Scientist: A cysteine sits in a loop at this site on CheD, a probable bacterial chemoreceptor glutamine deamidase. What can a 71-residue minibinder do around it?
Target: MFKTDDVLLQPGDFCFASAGTRIRTLLGSCISISMWHPRRRVGGMCHYMIPRRRRTPGVHHELSGRYADEAIELFLRELHRNNTLPHEYQVKMFGGGNQFPAFRRELDIPRQNIEIGLELLEHHGFELTATHLGGTGARHVVFDLTDGGVWMKHTGRYAADEATATAMQRAERSA
Starting binder: MEDSLEITVKIKENEDGSYTFRVRVIMVVDGKKEIEIHEFRVSAELLDEGFIIADELENRAMRRYYKELGQ

Co-folded model of the target and the binder:
Amino acid sequence: MFKTDDVLLQPGDFCFASAGTRIRTLLGSCISISMWHPRRRVGGMCHYMIPRRRRTPGVHHELSGRYADEAIELFLRELHRNNTLPHEYQVKMFGGGNQFPAFRRELDIPRQNIEIGLELLEHHGFELTATHLGGTGARHVVFDLTDGGVWMKHTGRYAADEATATAMQRAERSA
Amino acid sequence: MEDSLEITVKIKENEDGSYTFRVRVIMVVDGKKEIEIHEFRVSAELLDEGFIIADELENRAMRRYYKELGQ
């Protein structure tokens, strides 16, 4: 019996796979970046939580998807393993809902997560083809590696009304 | 009452330089209102860990809400 692999990506997880996998994640203030190679039909998704790990002198850590810069490095390692380049991927970015009252910029983590993700993608030559960022509330993102389709449902934190939450955004600009 | 989920995270800098996080979850499902408050403190050098904990609590609340809605 054949069945599509379904992956629920938890905060801090990173997944890179091929056609036949569907990756789902649920975002509040965290960020998910999806990457899909249309010819190789490989790609992945991250779910990072904060911009950067605080450096601890003399300690080397395994890369962690909890941090934006390390999540991007995880992607770059996978691209290298597949002999592919950043500009060959369709890249989309979701999340950054503001559940944190911002009284100081250094504590505005959702905003910082958005800013660093955009900066790192540009720095490494990725072409961002779609976004759904900021605002408030939860996002449920589903990425199907078979066809590169990304589906997103956005729910405001004060709303259970499906009419306000159903602005589903199919990210298909280069599928 | 309509079904709803409200999550807020408040951060206070204490006089000793540590931070107090308060994560409040208000959930209404089938007319039943639940309020959860999670409060914890981290030292200044562990501020990042505080945000990680808050994000995990947020994600747990969201997962529970959609599970109770049958989604």

Colleague: Its helix lies across that cysteine, C30, while its first strand pairs with the backbone of target Q99. All structures and outcomes here come from computation, with nothing measured.

Scientist: Does S4T/E6L/K10V/F51H hurt the binder's binding?

Colleague: Yes, it is predicted to. The first three positions, on the strand, have little or no target contact. In the helix, F51 rests against target F100, L107 and I109, whereas histidine reaches I50 and I109. A polar ring may suit that greasy patch poorly, though the replacements aren't tested separately.

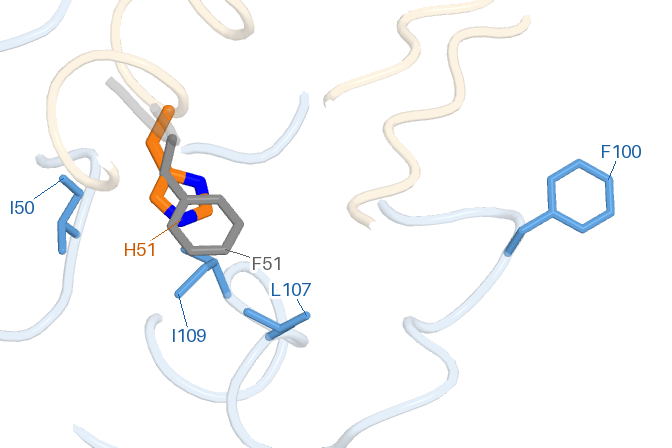
F51H near target I50, F100, L107 and I109, with the old side chain gray, the new orange and the target blue. In every panel, a dashed line is a polar contact in that particular model; the text follows the consensus of the predictions, so the two can differ.

Scientist: Is S4I alone a gain or a loss?

Colleague: Seemingly a loss, with no reliable binding position predicted. S4 only grazes target Y158, so its contacts don't explain this.

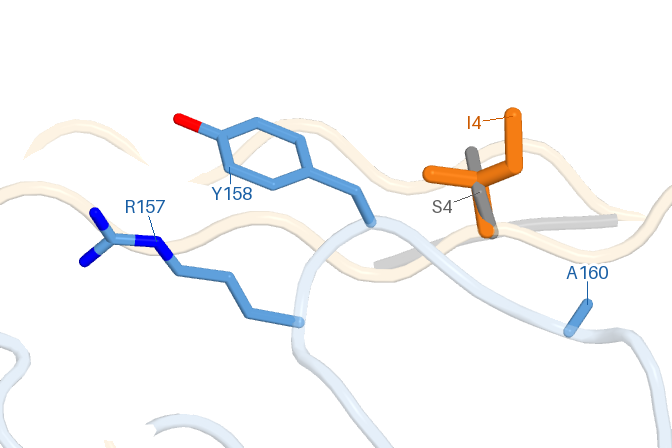
S4I laid onto the earlier design's pose, near target R157, Y158 and A160.

Scientist: How would L47Q change the interaction?

Colleague: It is predicted to weaken it greatly. L47, in the binder's helix, leans on target L107, and the mutant's placement is uncertain. An amide is plausibly a poor partner for that leucine.

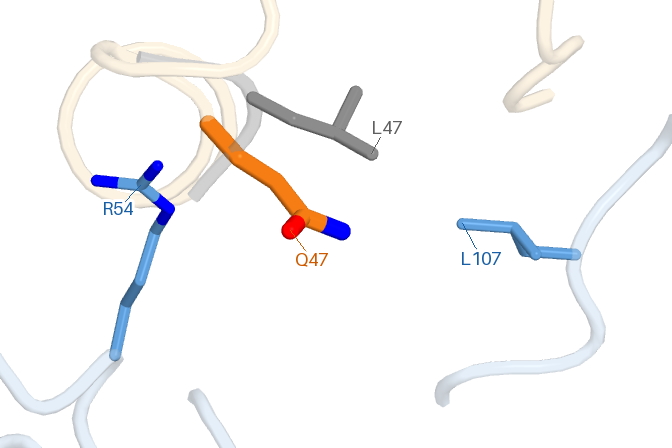
L47Q near target R54 and L107.

Scientist: Might R63Q be expected to bind more poorly?

Colleague: No, it should bind better, and it becomes the best design so far. Further along the helix, glutamine keeps arginine's hydrogen bond to target Q10 and also meets L26. The shorter, neutral side chain may settle more easily beside that leucine.

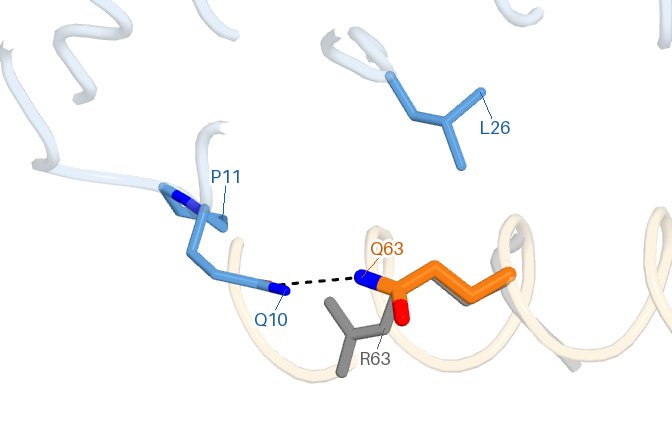
R63Q near target Q10, P11 and L26.

Scientist: With R63Q kept, does V9Q/K10E/E56D/Y66I attach better?

Colleague: No, far less well in the prediction, with no dependable placement. Binder V9 normally pairs with target Q99 and touches F100, E56 forms a salt bridge with R66, and Y66 meets L26 and T155. K10 has no lasting contact. With so much disturbed, no single replacement can be blamed.

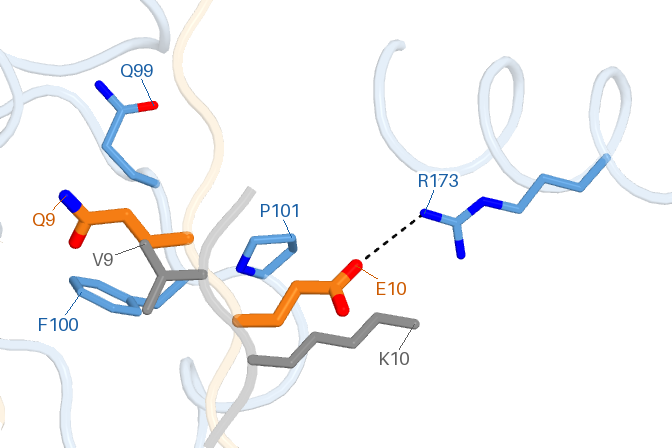
V9Q and K10E near target Q99, F100, P101 and R173.

Scientist: After M62N, how well does it bind?

Colleague: Much less well, by prediction. From the helix, M62 spreads across target L26, L27, G28 and A138, while asparagine retains only L26. That surface apparently needs methionine's nonpolar reach.

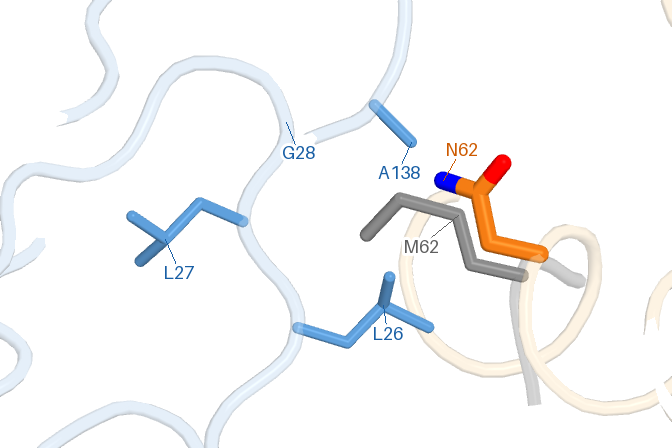
M62N near target L26, L27, G28 and A138.

Scientist: Does D30G hurt binding?

Colleague: No, predicted binding is essentially unchanged, and it isn't kept. Neither residue in this binder loop engages the target consistently.

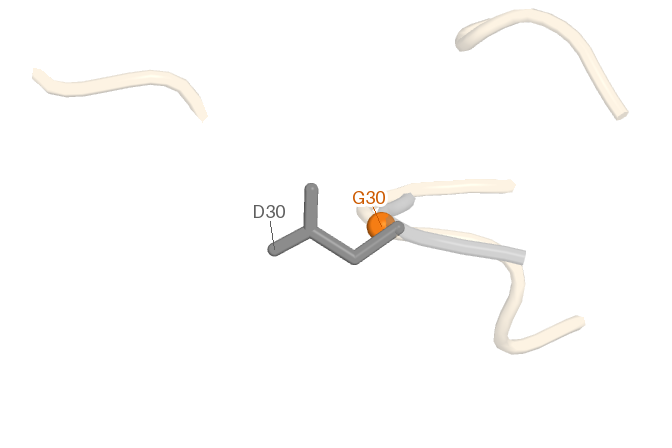
D30G, with no target residue close enough to draw.

Scientist: Is E6K/K10D/D30G/E56L a gain or a loss?

Colleague: A predicted gain, so all four carry forward. At helix position 56, leucine gives up the salt bridge to target R66, keeps M49 and adds P11, both nonpolar partners. Binder position 6 loses target Y158, D10 brushes P101, G30 stays clear, and binder D48 now lies against R54. The leucine is a plausible contributor, but isn't isolated.

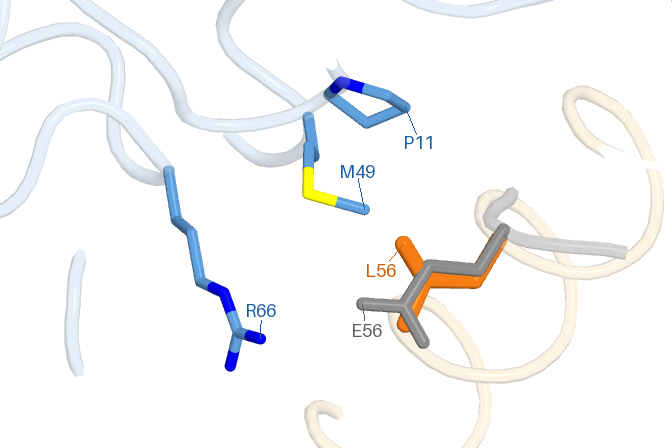
E56L near target P11, M49 and R66.

Scientist: How would D48W/D55W/L56M/Q63I change the interaction?

Colleague: It would weaken it, according to the prediction. In the helix, W55 reaches widely, adding target F100, I109 and P110, and W48 adds P51 and I109. But position 48 loses R54, 56 loses P11, and 63 loses its Q10 hydrogen bond. Binder F51 also leaves target L107, so the bulky rings may displace useful contacts.

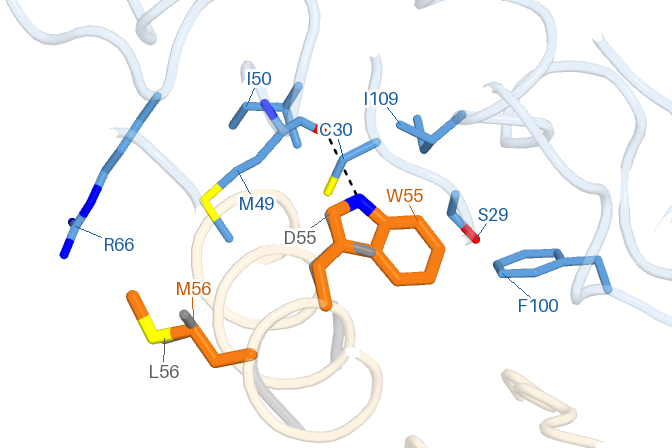
D55W and L56M near target S29, C30, M49, I50, R66, F100 and I109.

Scientist: Might E13Q bind more poorly?

Colleague: No, predicted binding is similar, so it is set aside. This strand position loses its salt bridge to target R104, which apparently contributes little.

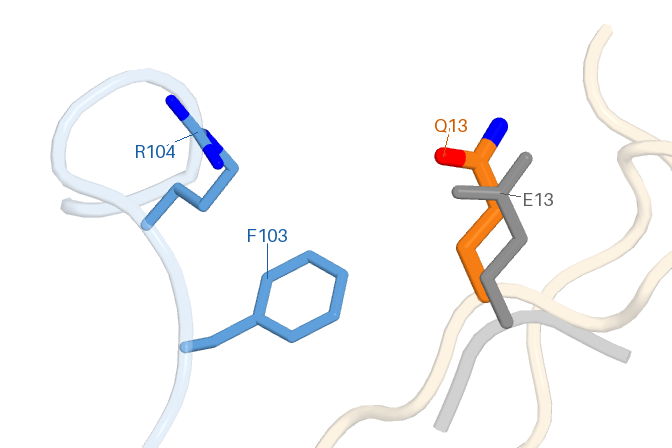
E13Q near target F103 and R104.

Scientist: Does I52E attach better?

Colleague: No, it is predicted to attach far less well. I52, in the helix, nestles against target M49, I50 and R66. Glutamate gains a salt bridge to R66 but loses I50, and binder A54 leaves F100. Pairing charges seemingly cannot repay the lost nonpolar fit.

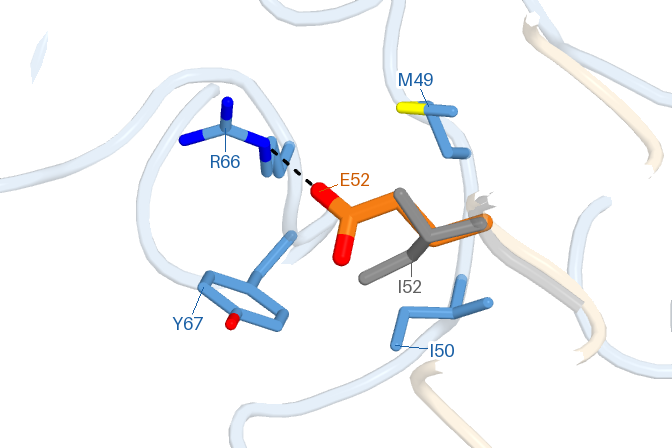
I52E near target M49, I50, R66 and Y67.

Scientist: After D55Q, how well does it bind?

Colleague: Better, by prediction, making it the best design so far. Like aspartate, glutamine hydrogen-bonds to target S29 and covers C30 and M49. It also reaches F100 and hydrogen-bonds to the M49 backbone. Extra length and an amide that can donate hydrogen bonds probably help, although binder D48 rests less against R54.

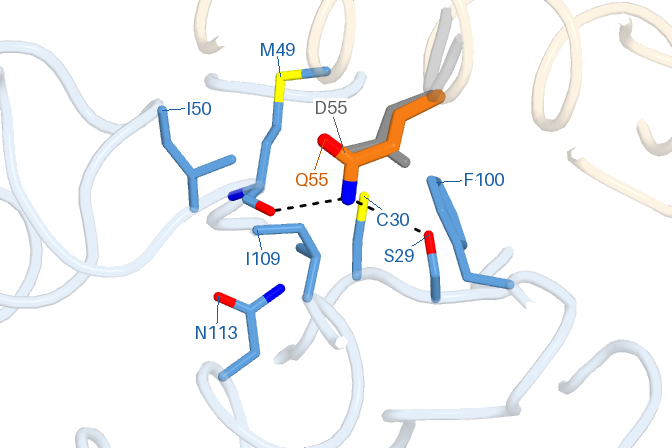
D55Q near target S29, C30, M49, I50, F100, I109 and N113.

Scientist: With that kept, does L47M hurt binding?

Colleague: No, the prediction hardly moves, and leucine stays. Methionine only skims target L107 and R54, but remaining nonpolar may be enough here.

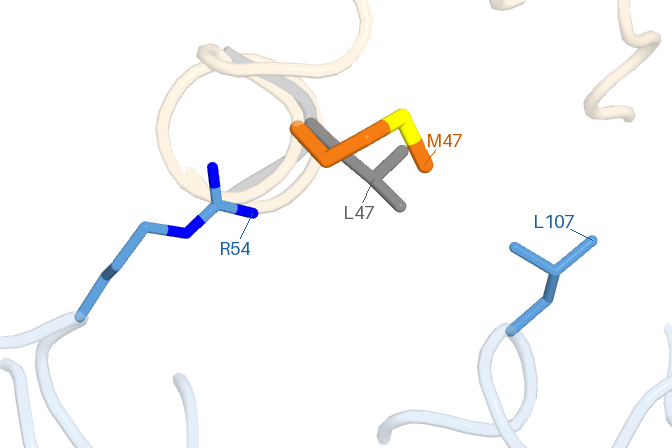
L47M near target R54 and L107.

Scientist: Is Y66L a gain or a loss?

Colleague: Seemingly neither, a wash in the prediction. Near the helix's end, leucine keeps target L26 and loses T155, suggesting that tyrosine's ring and hydroxyl are dispensable.

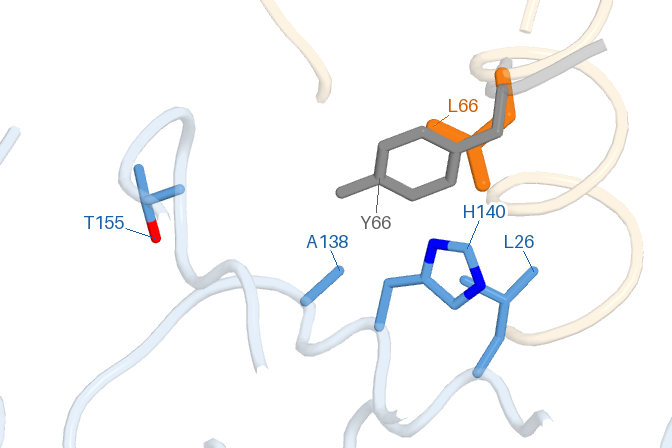
Y66L near target L26, A138, H140 and T155.

Scientist: How would Y19M change the interaction?

Colleague: It likely wouldn't, by prediction. On the binder's second strand, a hydrogen bond to target R104 gives way to glancing contact with R104 and L107. Binder D48 also loses its salt bridge to R54, at no evident cost.

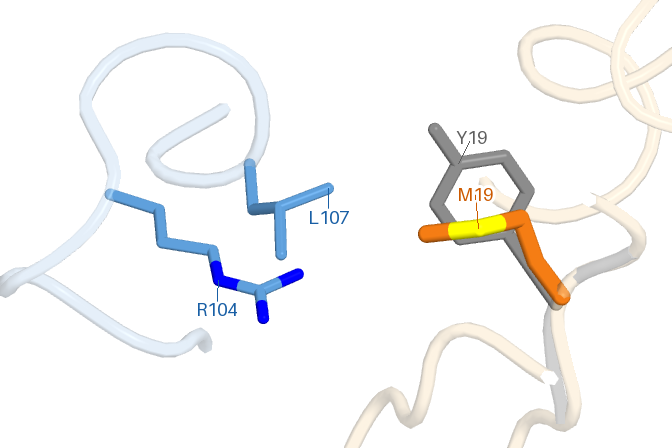
Y19M near target R104 and L107.

Scientist: Might E13Q bind more poorly now that Q55 is present?

Colleague: No, similar binding is expected again. This time glutamine replaces the salt bridge with a hydrogen bond to target R104. The charge looks optional, though E13 stays.

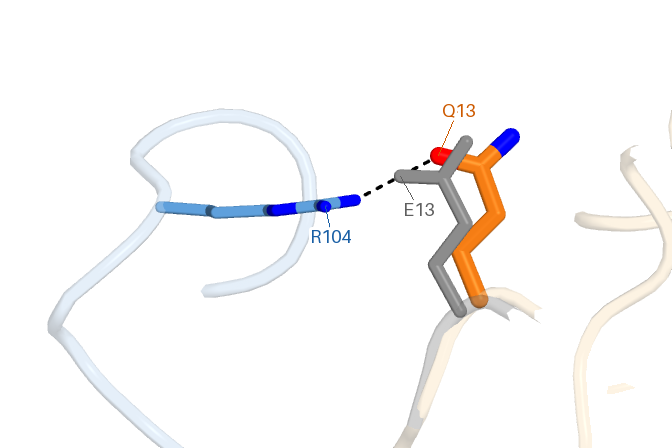
E13Q near target R104.

Scientist: Does I7T/I11V/L47Q/D48L attach better?

Colleague: No, less well in the prediction. On the strand, T7 retreats from target Q99, and V11 trades F100 and L107 for F103. In the helix, Q47 still touches L107, while L48 keeps I50 and loses the R54 salt bridge, which binder E49 takes up. Thinner nonpolar cover is a possible cause, but the effects can't be separated.

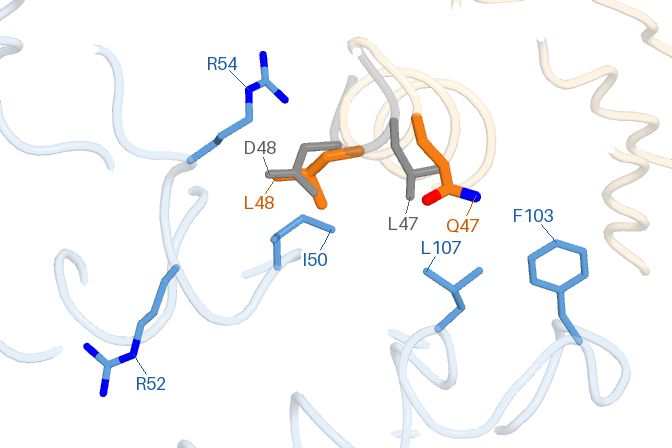
D48L and L47Q near target I50, R52, R54, F103 and L107.

Scientist: After A54P, how well does it bind?

Colleague: Less well, the prediction says. Proline presses closer to target F100 than alanine does, but binder V9 loses its backbone bond to Q99, I11 leaves F100, and D48 leaves I50. Proline cannot donate a backbone hydrogen bond, so it may bend the helix and shift the interface.

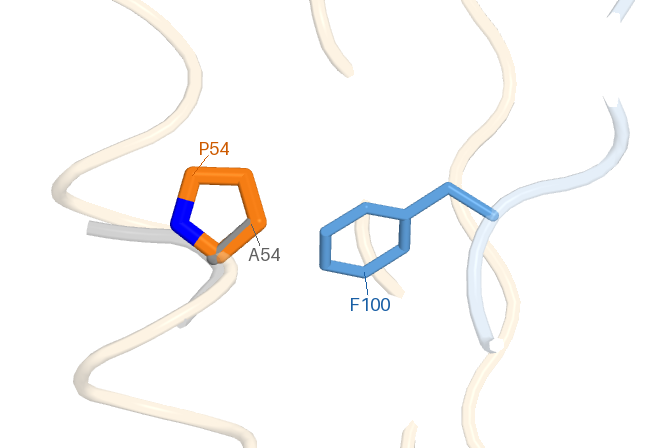
A54P near target F100.

Scientist: Which design is best overall?

Colleague: The one carrying E6K/K10D/D30G/D55Q/E56L/R63Q. It has a confidently modelled interface and is predicted to bind far better than the start.
Final binder: MEDSLKITVDIKENEDGSYTFRVRVIMVVGGKKEIEIHEFRVSAELLDEGFIIAQLLENRAMQRYYKELGQ

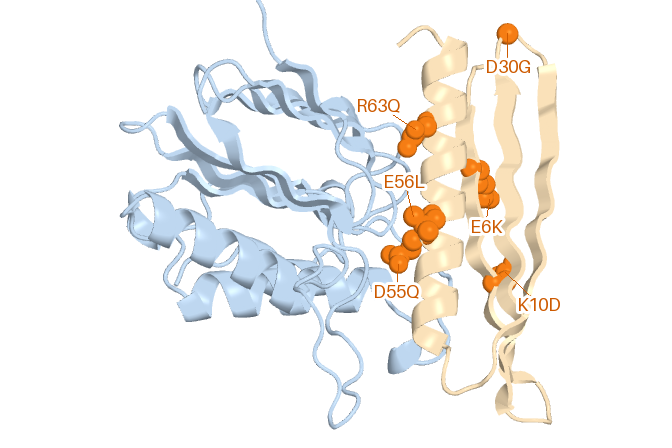
The final complex, with the target pale blue, the binder pale orange and side chains that differ from the start as orange spheres.

Scientist: So what does this target want from a binder?

Colleague: The predictions favor nonpolar side chains at binder 47 against target L107, at 52 against M49 and I50, and at 62 across L26 to G28 and A138. They favor glutamine at 55, beside S29 and C30, and at 63, beside Q10 and L26. Evidence from combined replacements also points to F51 and I11 around target F100 and L107, and L56 against P11 and M49. Binder V9, E58 and N59 supply hydrogen bonds to the target's backbone that look worth preserving.

Binder positions 13, 19, 30 and 66 tolerate the replacements tried. The predictions argue against polar residues at 47, 52 and 62, proline at 54, isoleucine at 4 and, less certainly, tryptophans at 48 and 55. Above all, they discourage trading a snug nonpolar contact for a salt bridge.